# Shaping a minibinder for a Chromatiaceae transcriptional regulator

The target is a transcriptional regulator from Chromatiaceae, or possibly one domain of it.

Target sequence: MNRTAVIRVERGRDAALSDLRARFLMAWKTGNYQGEVFVFESPKALFQVLTPERWELIECLHGVGALDAAALAAALRREGQYVDADCQALLEAGLIERDGVGRWCVPFAEIRADFALRGAA

Starting 89-residue minibinder: LKELLKKPAKDMTLNEAIELYNEIQKIQRMPRFTKEQFELIKEILIALAGFLYPDPKEAKEFIEEVKNYPLEELEKFFKEKYGFDLDIN

Computed backbone of the complex, before any changes:
């Protein structure tokens, strides 16, 4: 079954905890896959991890498929050391993985980003 | 994963709780899962009860609900929901 990811921004710790509690309870109640979630505490925190260059890297891997480090750097037309650093940051964020032969890959068939700037509740 | 399950809920960070949620999701994406995987889901929920329910009474009630969910009720649930028996392999 395909994996999916939702990137969310939840301002403040309490809002993020409330959202996660609801997700745990829905998973328990239904027994159904809801998708994996990645929560950031602010748009600033999100964009510090997902820079334009890093998002382009994700798009490349998602579109082309798994690539080793050299092939990825060549595809992006970037120096290898910068691509390696970005891959490590994205790995730590959980948005890319290594496959069984050590290539970088995007494990999600779909990545959705859903956040809003809200005024009054 | 096992280190996170030993941590008291009061000491758990948001990111650690998200990691545990995503572990449950990786199990639940499968069309069927083993008895061991189901017990892992229960273990995760019990470890997080204080995180999920700040009120200690509600947390205790949730822990008892999860602990007492018998395998036979799970088998009945999967048969009714998915039309197949729980895979115990």
């Amino acid at each position: 079954m395909n994996r999916t990811a939702v990137i969310r921004v939840e301002r403040g710790r309490d809002a993020a905890l409330s959202d996660l509690r609801a997700r745990f309870l829905m998973a328990w109640k239904t027994g159904n896959y809801q998708g994996e979630v990645f929560v950031f505490e602010s748009p600033k925190a999100l964009f510090q991890v997902l820079t334009p260059e890093r998002w382009e890297l994700i798009e490349c891997l998602h579109g082309v498929g798994a690539l080793d480090a050299a092939a990825l750097a060549a595809a992006l037309r970037r120096e290898g050391q910068y691509v390696d650093a970005d891959c490590q940051a994205l790995l730590e964020a959980g948005l890319i993985e290594r496959d069984g032969v050590g290539r970088w890959c995007v494990p999600f068939a779909e990545i959705r980003a859903d956040f809003a700037l809200r005024g009054a509740a | 994963l096992k280190e996170l399950l030993k941590k008291p809920a009061k000491d758990m960070t948001l990111n650690e709780a998200i990691e545990l949620y995503n572990e449950i999701q990786k199990i639940q994406r499968m069309p069927r899962f083993t008895k061991e995987q189901f017990e892992l889901i229960k273990e995760i929920l019990i470890a997080l009860a204080g995180f999920l329910y700040p009120d200690p009474k509600e947390a205790k009630e949730f822990i008892e609900e999860v602990k007492n969910y018998p395998l036979e009720e799970l088998e009945k649930f999967f048969k009714e929901k998915y039309g197949f028996d729980l895979d115990i392999n």

The site on the target has a helical part, displaying Leu17, Leu20, Arg21, Phe24, Leu25 and Trp28, followed by a loop from Gly31 to Gly35 and a strand from Glu36 to Val39. All structures and outcomes here are computed predictions, untested by experiment. Each mutant is compared with the baseline, meaning the best design so far.

## 1. L52Y and K81H

With L52Y and K81H, predicted binding goes down sharply. In the baseline, binder Leu52 in helix 3 rests against target Arg21 and Phe24, while binder Lys81 in helix 5 only grazes target Thr30 and Asn32. The mutant cannot be placed reliably on the target. Tyrosine may be too long or polar for position 52, but neither replacement is isolated. Both are dropped.

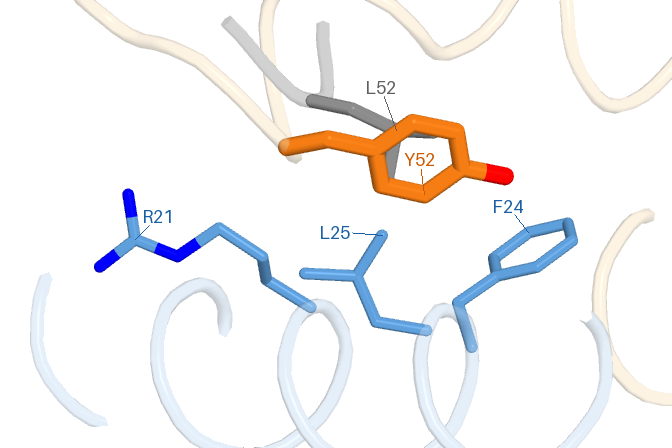
L52Y, with the old side chain in gray, the new one in orange, and target Arg21, Phe24 and Leu25 in blue. Throughout, dashed lines are the polar contacts of just the one model drawn; some don't hold up in repeat predictions, and the text doesn't count them.

## 2. Q28L

Assessed with Q28L, the binder is predicted to outperform the baseline. Binder Gln28, in helix 2, hydrogen-bonds to the backbone of target Ala27 and contacts Gly31 and Asn32. Leucine gives up Ala27 but keeps the loop contacts and reaches target Tyr33. Nonpolar packing there may be worth more than a hydrogen bond that must compete with water. Q28L is carried forward.

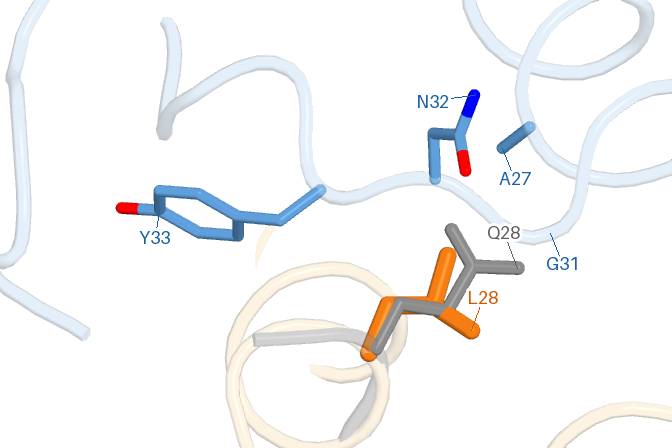
Q28L beside target Ala27, Gly31, Asn32 and Tyr33.

## 3. L14P and L28K

L14P and L28K, when placed in the baseline, shift predicted binding very unfavorably. Binder Leu14 normally meets target Ala16 and Leu17, and binder Leu28 covers the target loop; the mutant has no dependable bound arrangement. Proline could disturb helix 2, and lysine could bring an unpaired charge into the interface. Neither is kept.

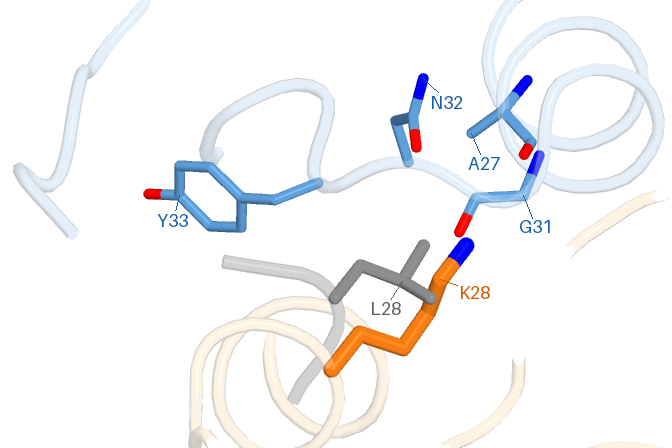
L28K with target Ala27, Gly31, Asn32 and Tyr33.

## 4. Q25Y and F77E

From what the model says, Q25Y with F77E likely diminishes binding greatly, and how the mutant would dock is unclear. Binder Gln25, in helix 2, hydrogen-bonds to the backbone of target Gln34 and Gly35, an arrangement tyrosine is unlikely to copy. Binder Phe77 only brushes target Thr30, but a charge there might unsettle helix 5. The baseline stands.

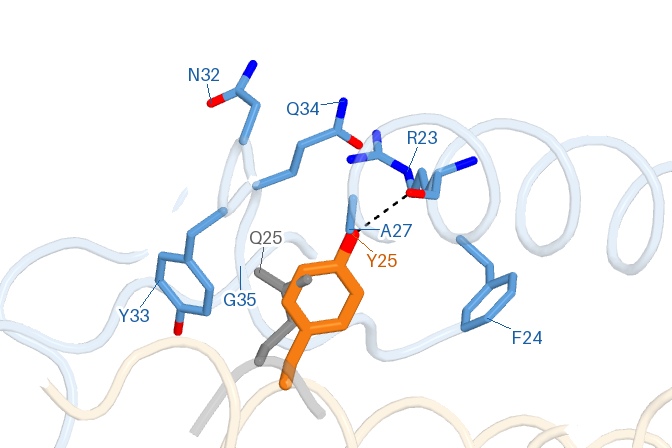
Q25Y among target residues including Tyr33, Gln34 and Gly35.

## 5. T13Y

The predicted affinity of the T13Y mutant, set against the baseline, comes out about even. Neither threonine nor tyrosine at this binder loop position makes lasting contact with the target, which probably explains the indifference. Threonine stays.

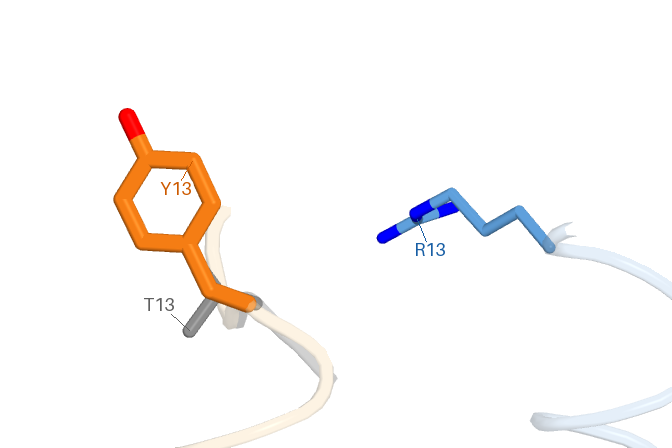
T13Y shown with target Arg13.

## 6. N22L and F51L

In terms of predicted binding, N22L with F51L is an improvement over the baseline. In helix 2, binder Leu22 still touches target Glu36 but loses asparagine's hydrogen bond to the Val37 backbone. In helix 3, binder Phe51 lies against target Leu17, Leu20, Arg21 and Phe24, whereas leucine only skims the target helix.

These losses do not explain the gain. It may arise nearby, where binder Tyr21 acquires a hydrogen bond to the backbone of target Gly35, and binder Arg29 a salt bridge to target Glu36. Both replacements are carried forward, though neither can be credited alone.

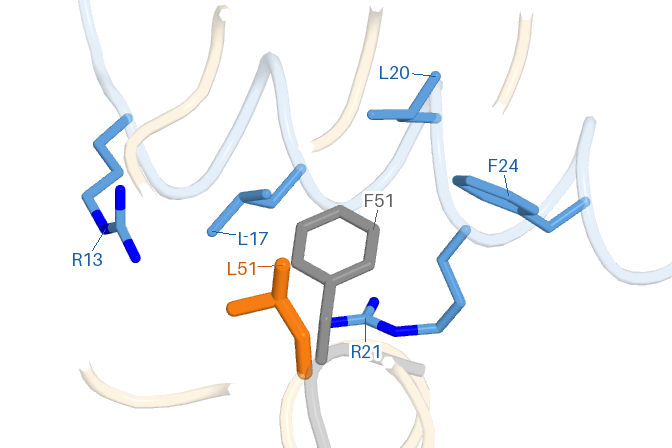
F51L with target Arg13, Leu17, Leu20, Arg21 and Phe24.

## 7. F38K and F62E

With F38K and F62E, computed binding goes down steeply, and no trustworthy complex emerges. Binder Phe38 in helix 3 and Phe62 in helix 4 both press against target Trp28, and Phe62 also meets target Leu25. Charged side chains are costly to bury, so they probably spoil this nonpolar cradle and may disturb the binder's fold. Both are discarded.

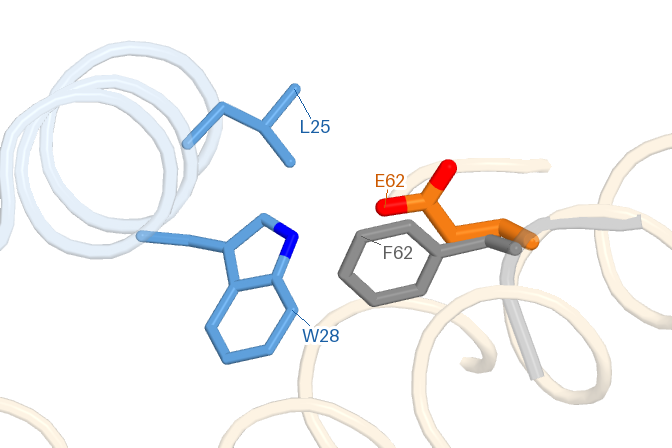
F62E, overlaid on the earlier design's pose, with target Leu25 and Trp28.

## 8. L28I and E65D

Assessed with L28I and E65D, the binder is predicted to underperform the baseline by a wide margin. Binder Ile28 retains target Asn32 and Tyr33 but loses Gly31. In helix 4, binder Glu65 hydrogen-bonds to target Trp28, while the shorter aspartate holds no stable contact. Branching and reach may therefore matter even when chemical character is preserved, although the two effects cannot be separated. The baseline is unchanged.

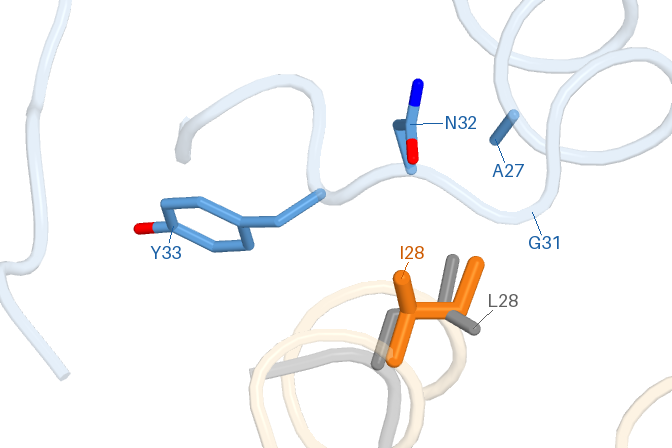
L28I beside target Ala27, Gly31, Asn32 and Tyr33.

## 9. Y21F and L28K

Y21F and L28K, when placed in the baseline, shift modelled binding far downward and leave the binder's placement uncertain. Binder Tyr21, in helix 2, nestles among target Leu20, Arg23, Phe24 and Val37 and hydrogen-bonds to the Gly35 backbone. Phenylalanine lacks the hydroxyl presumably responsible for that bond. L28K also appears in mutant 3, making it a suspect without proving it the cause. Neither replacement is kept.

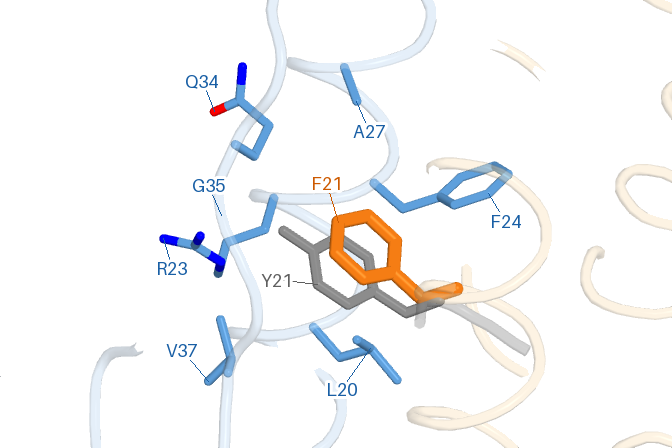
Y21F among target residues including Arg23, Phe24, Gly35 and Val37.

## 10. L48E

From what the model says, L48E likely diminishes binding severely. Binder Leu48, in helix 3, sits against target Phe24, and with glutamate there the model finds no convincing fit. This lone replacement suggests that a carboxylate is poorly tolerated against the aromatic ring, which cannot replace the water it would shed. Leucine stays.

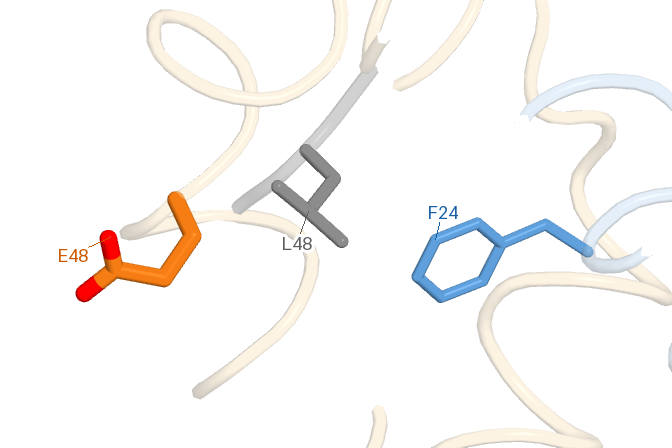
L48E, overlaid on the earlier design's pose, with target Phe24.

## 11. L52F

The computed affinity of the L52F mutant comes out roughly level with the baseline. Binder Phe52 preserves leucine's contacts with target Arg21 and Phe24, along with the hydrogen bond from its own backbone to Arg21. An aromatic ring apparently fits, so bulk alone is a weak explanation for mutant 1; tyrosine's hydroxyl, K81H or the different baseline could matter there. L52F is not adopted.

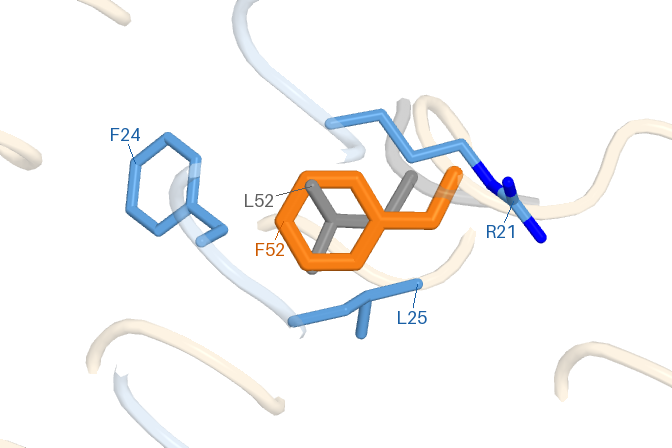
L52F beside target Arg21, Phe24 and Leu25.

## 12. L22Y

In terms of predicted binding, L22Y is a step backward from the baseline. Binder Tyr22 keeps the contact with target Glu36 and restores a hydrogen bond to the Val37 backbone, so the contacts do not explain the loss. Together with mutant 6, this suggests that the bond is dispensable. Leucine is retained.

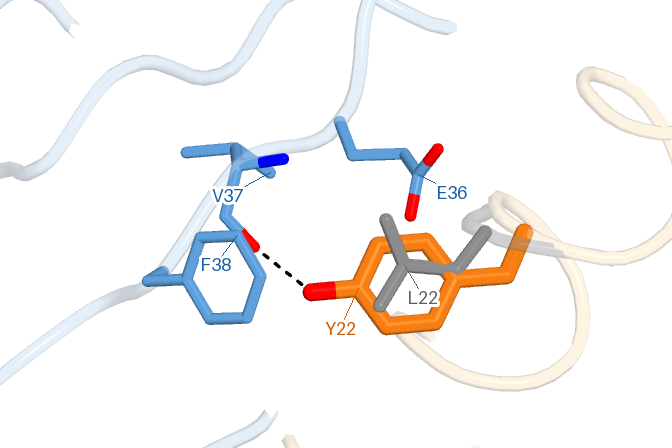
L22Y with target Glu36, Val37 and Phe38.

## 13. A17G and L48F

With A17G and L48F, expected binding goes down. Binder position 17 has only glancing contact with target Leu20 and Phe24, before and after. Binder Phe48 keeps target Phe24 and adds Leu20. Glycine may weaken helix 2, or the larger ring may crowd the interface despite its added contact. Both are dropped.

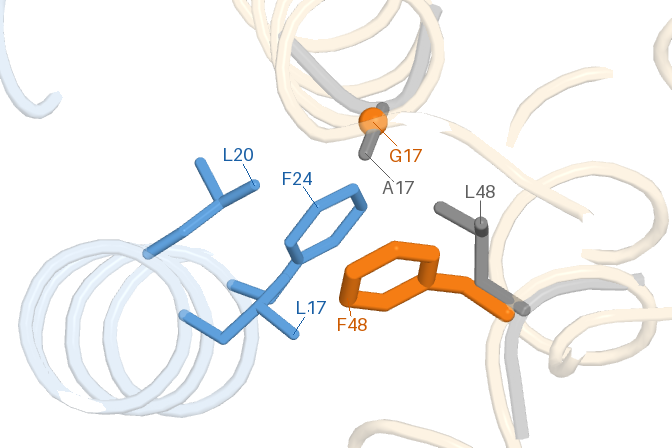
L48F and A17G with target Leu17, Leu20 and Phe24.

## 14. K42R and P54D

Assessed with K42R and P54D, the binder is predicted to perform much like the baseline. Binder Lys42, in helix 3, lies along target Trp28, a contact that arginine does not maintain. In a binder loop, Asp54 trades proline's packing against target Arg21 for a salt bridge. The effects may cancel, or both may be small. Neither is carried forward.

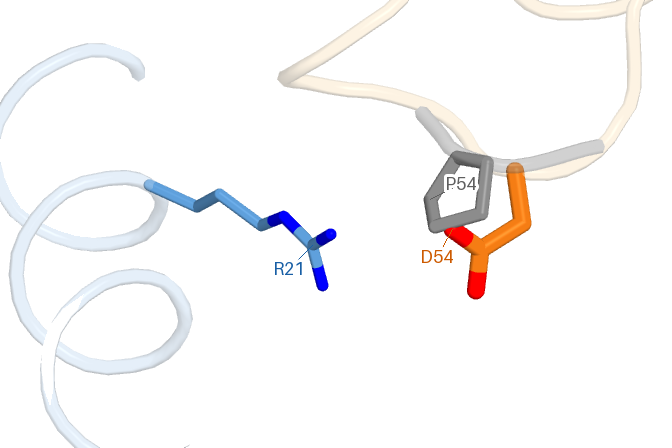
P54D beside target Arg21.

## 15. L14I and A17L

L14I and A17L, when placed in the baseline, favorably shift predicted binding. Binder Ile14 touches target Ala16 and Leu17, as leucine does. The binder's new Leu17 lightly brushes the target's Leu17 as well as Leu20 and Phe24. Elsewhere, binder Leu52 gains target Leu25, while binder Tyr21 loses target Leu20. Added nonpolar bulk may settle helix 2, but the contacts offer no clear explanation. The pair joins the baseline.

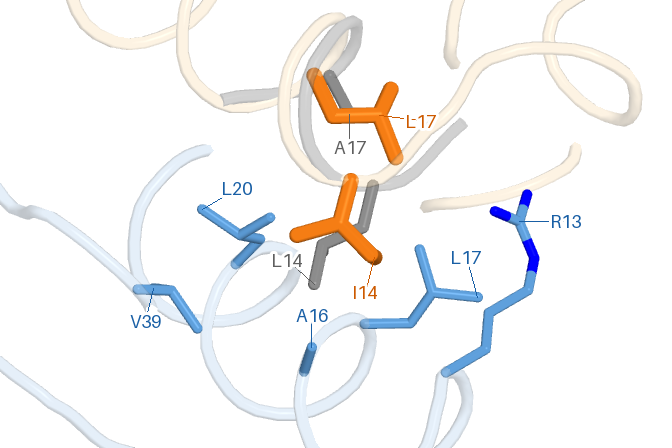
L14I and A17L with target Arg13, Ala16, Leu17, Leu20 and Val39.

## 16. Y69S

From what the model says, Y69S likely has little effect on binding. This binder loop position touches target Trp28 as either tyrosine or serine, suggesting that its ring is not essential. Tyrosine stays.

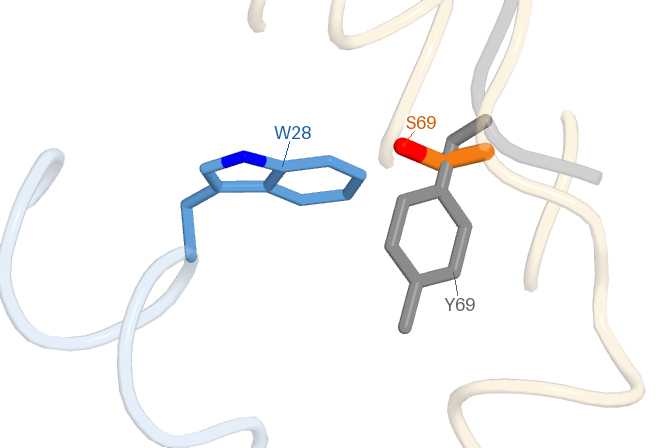
Y69S beside target Trp28.

## The resulting design

The best design overall is mutant 15, which carries L14I, A17L, N22L, Q28L and F51L. It is predicted to bind far better than the starting design, and its interface is modelled with confidence.

Final sequence: LKELLKKPAKDMTINELIELYLEIQKILRMPRFTKEQFELIKEILIALAGLLYPDPKEAKEFIEEVKNYPLEELEKFFKEKYGFDLDIN

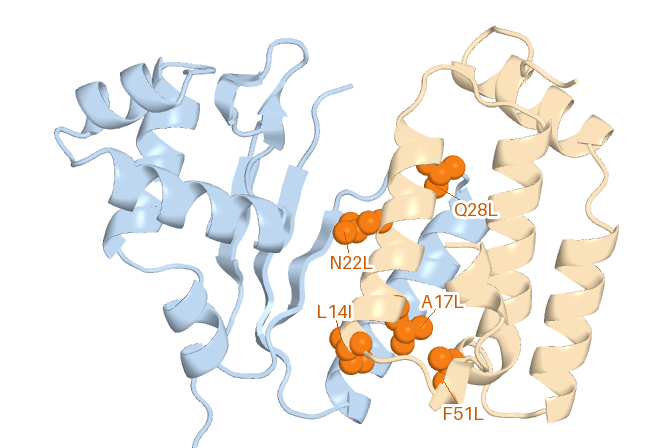
The whole final complex, with the target in pale blue, the binder in pale orange, and side chains that differ from the start as orange spheres.

## What this target wants from a binder

The predictions favor nonpolar coverage of the target helix. Against target Phe24, binder position 48 favors leucine, and position 52 accepts leucine or phenylalanine. Binder Phe38 and Phe62 cradle target Trp28, and binder Glu65 hydrogen-bonds to it, though the evidence for these comes from paired replacements. Near target Leu17, binder Ile14 and Leu17 are favored together.

Along the target loop and strand, the predictions favor leucine at binder position 28, with binder Tyr21 and Gln25 retained to hydrogen-bond to the target backbone. Binder Leu22 is favored over tyrosine and, in combination with Leu51, over the starting residues. Binder loop positions 13 and 69 appear more forgiving.

The clearest thing to avoid is a negative charge at binder position 48. Paired replacements also argue against charges at 28, 38 and 62, proline or glycine in helix 2, and assuming that similar side chains are interchangeable. An extra hydrogen bond or salt bridge does not guarantee a gain: the predictions favor well-fitted nonpolar side chains alongside a few well-placed polar groups.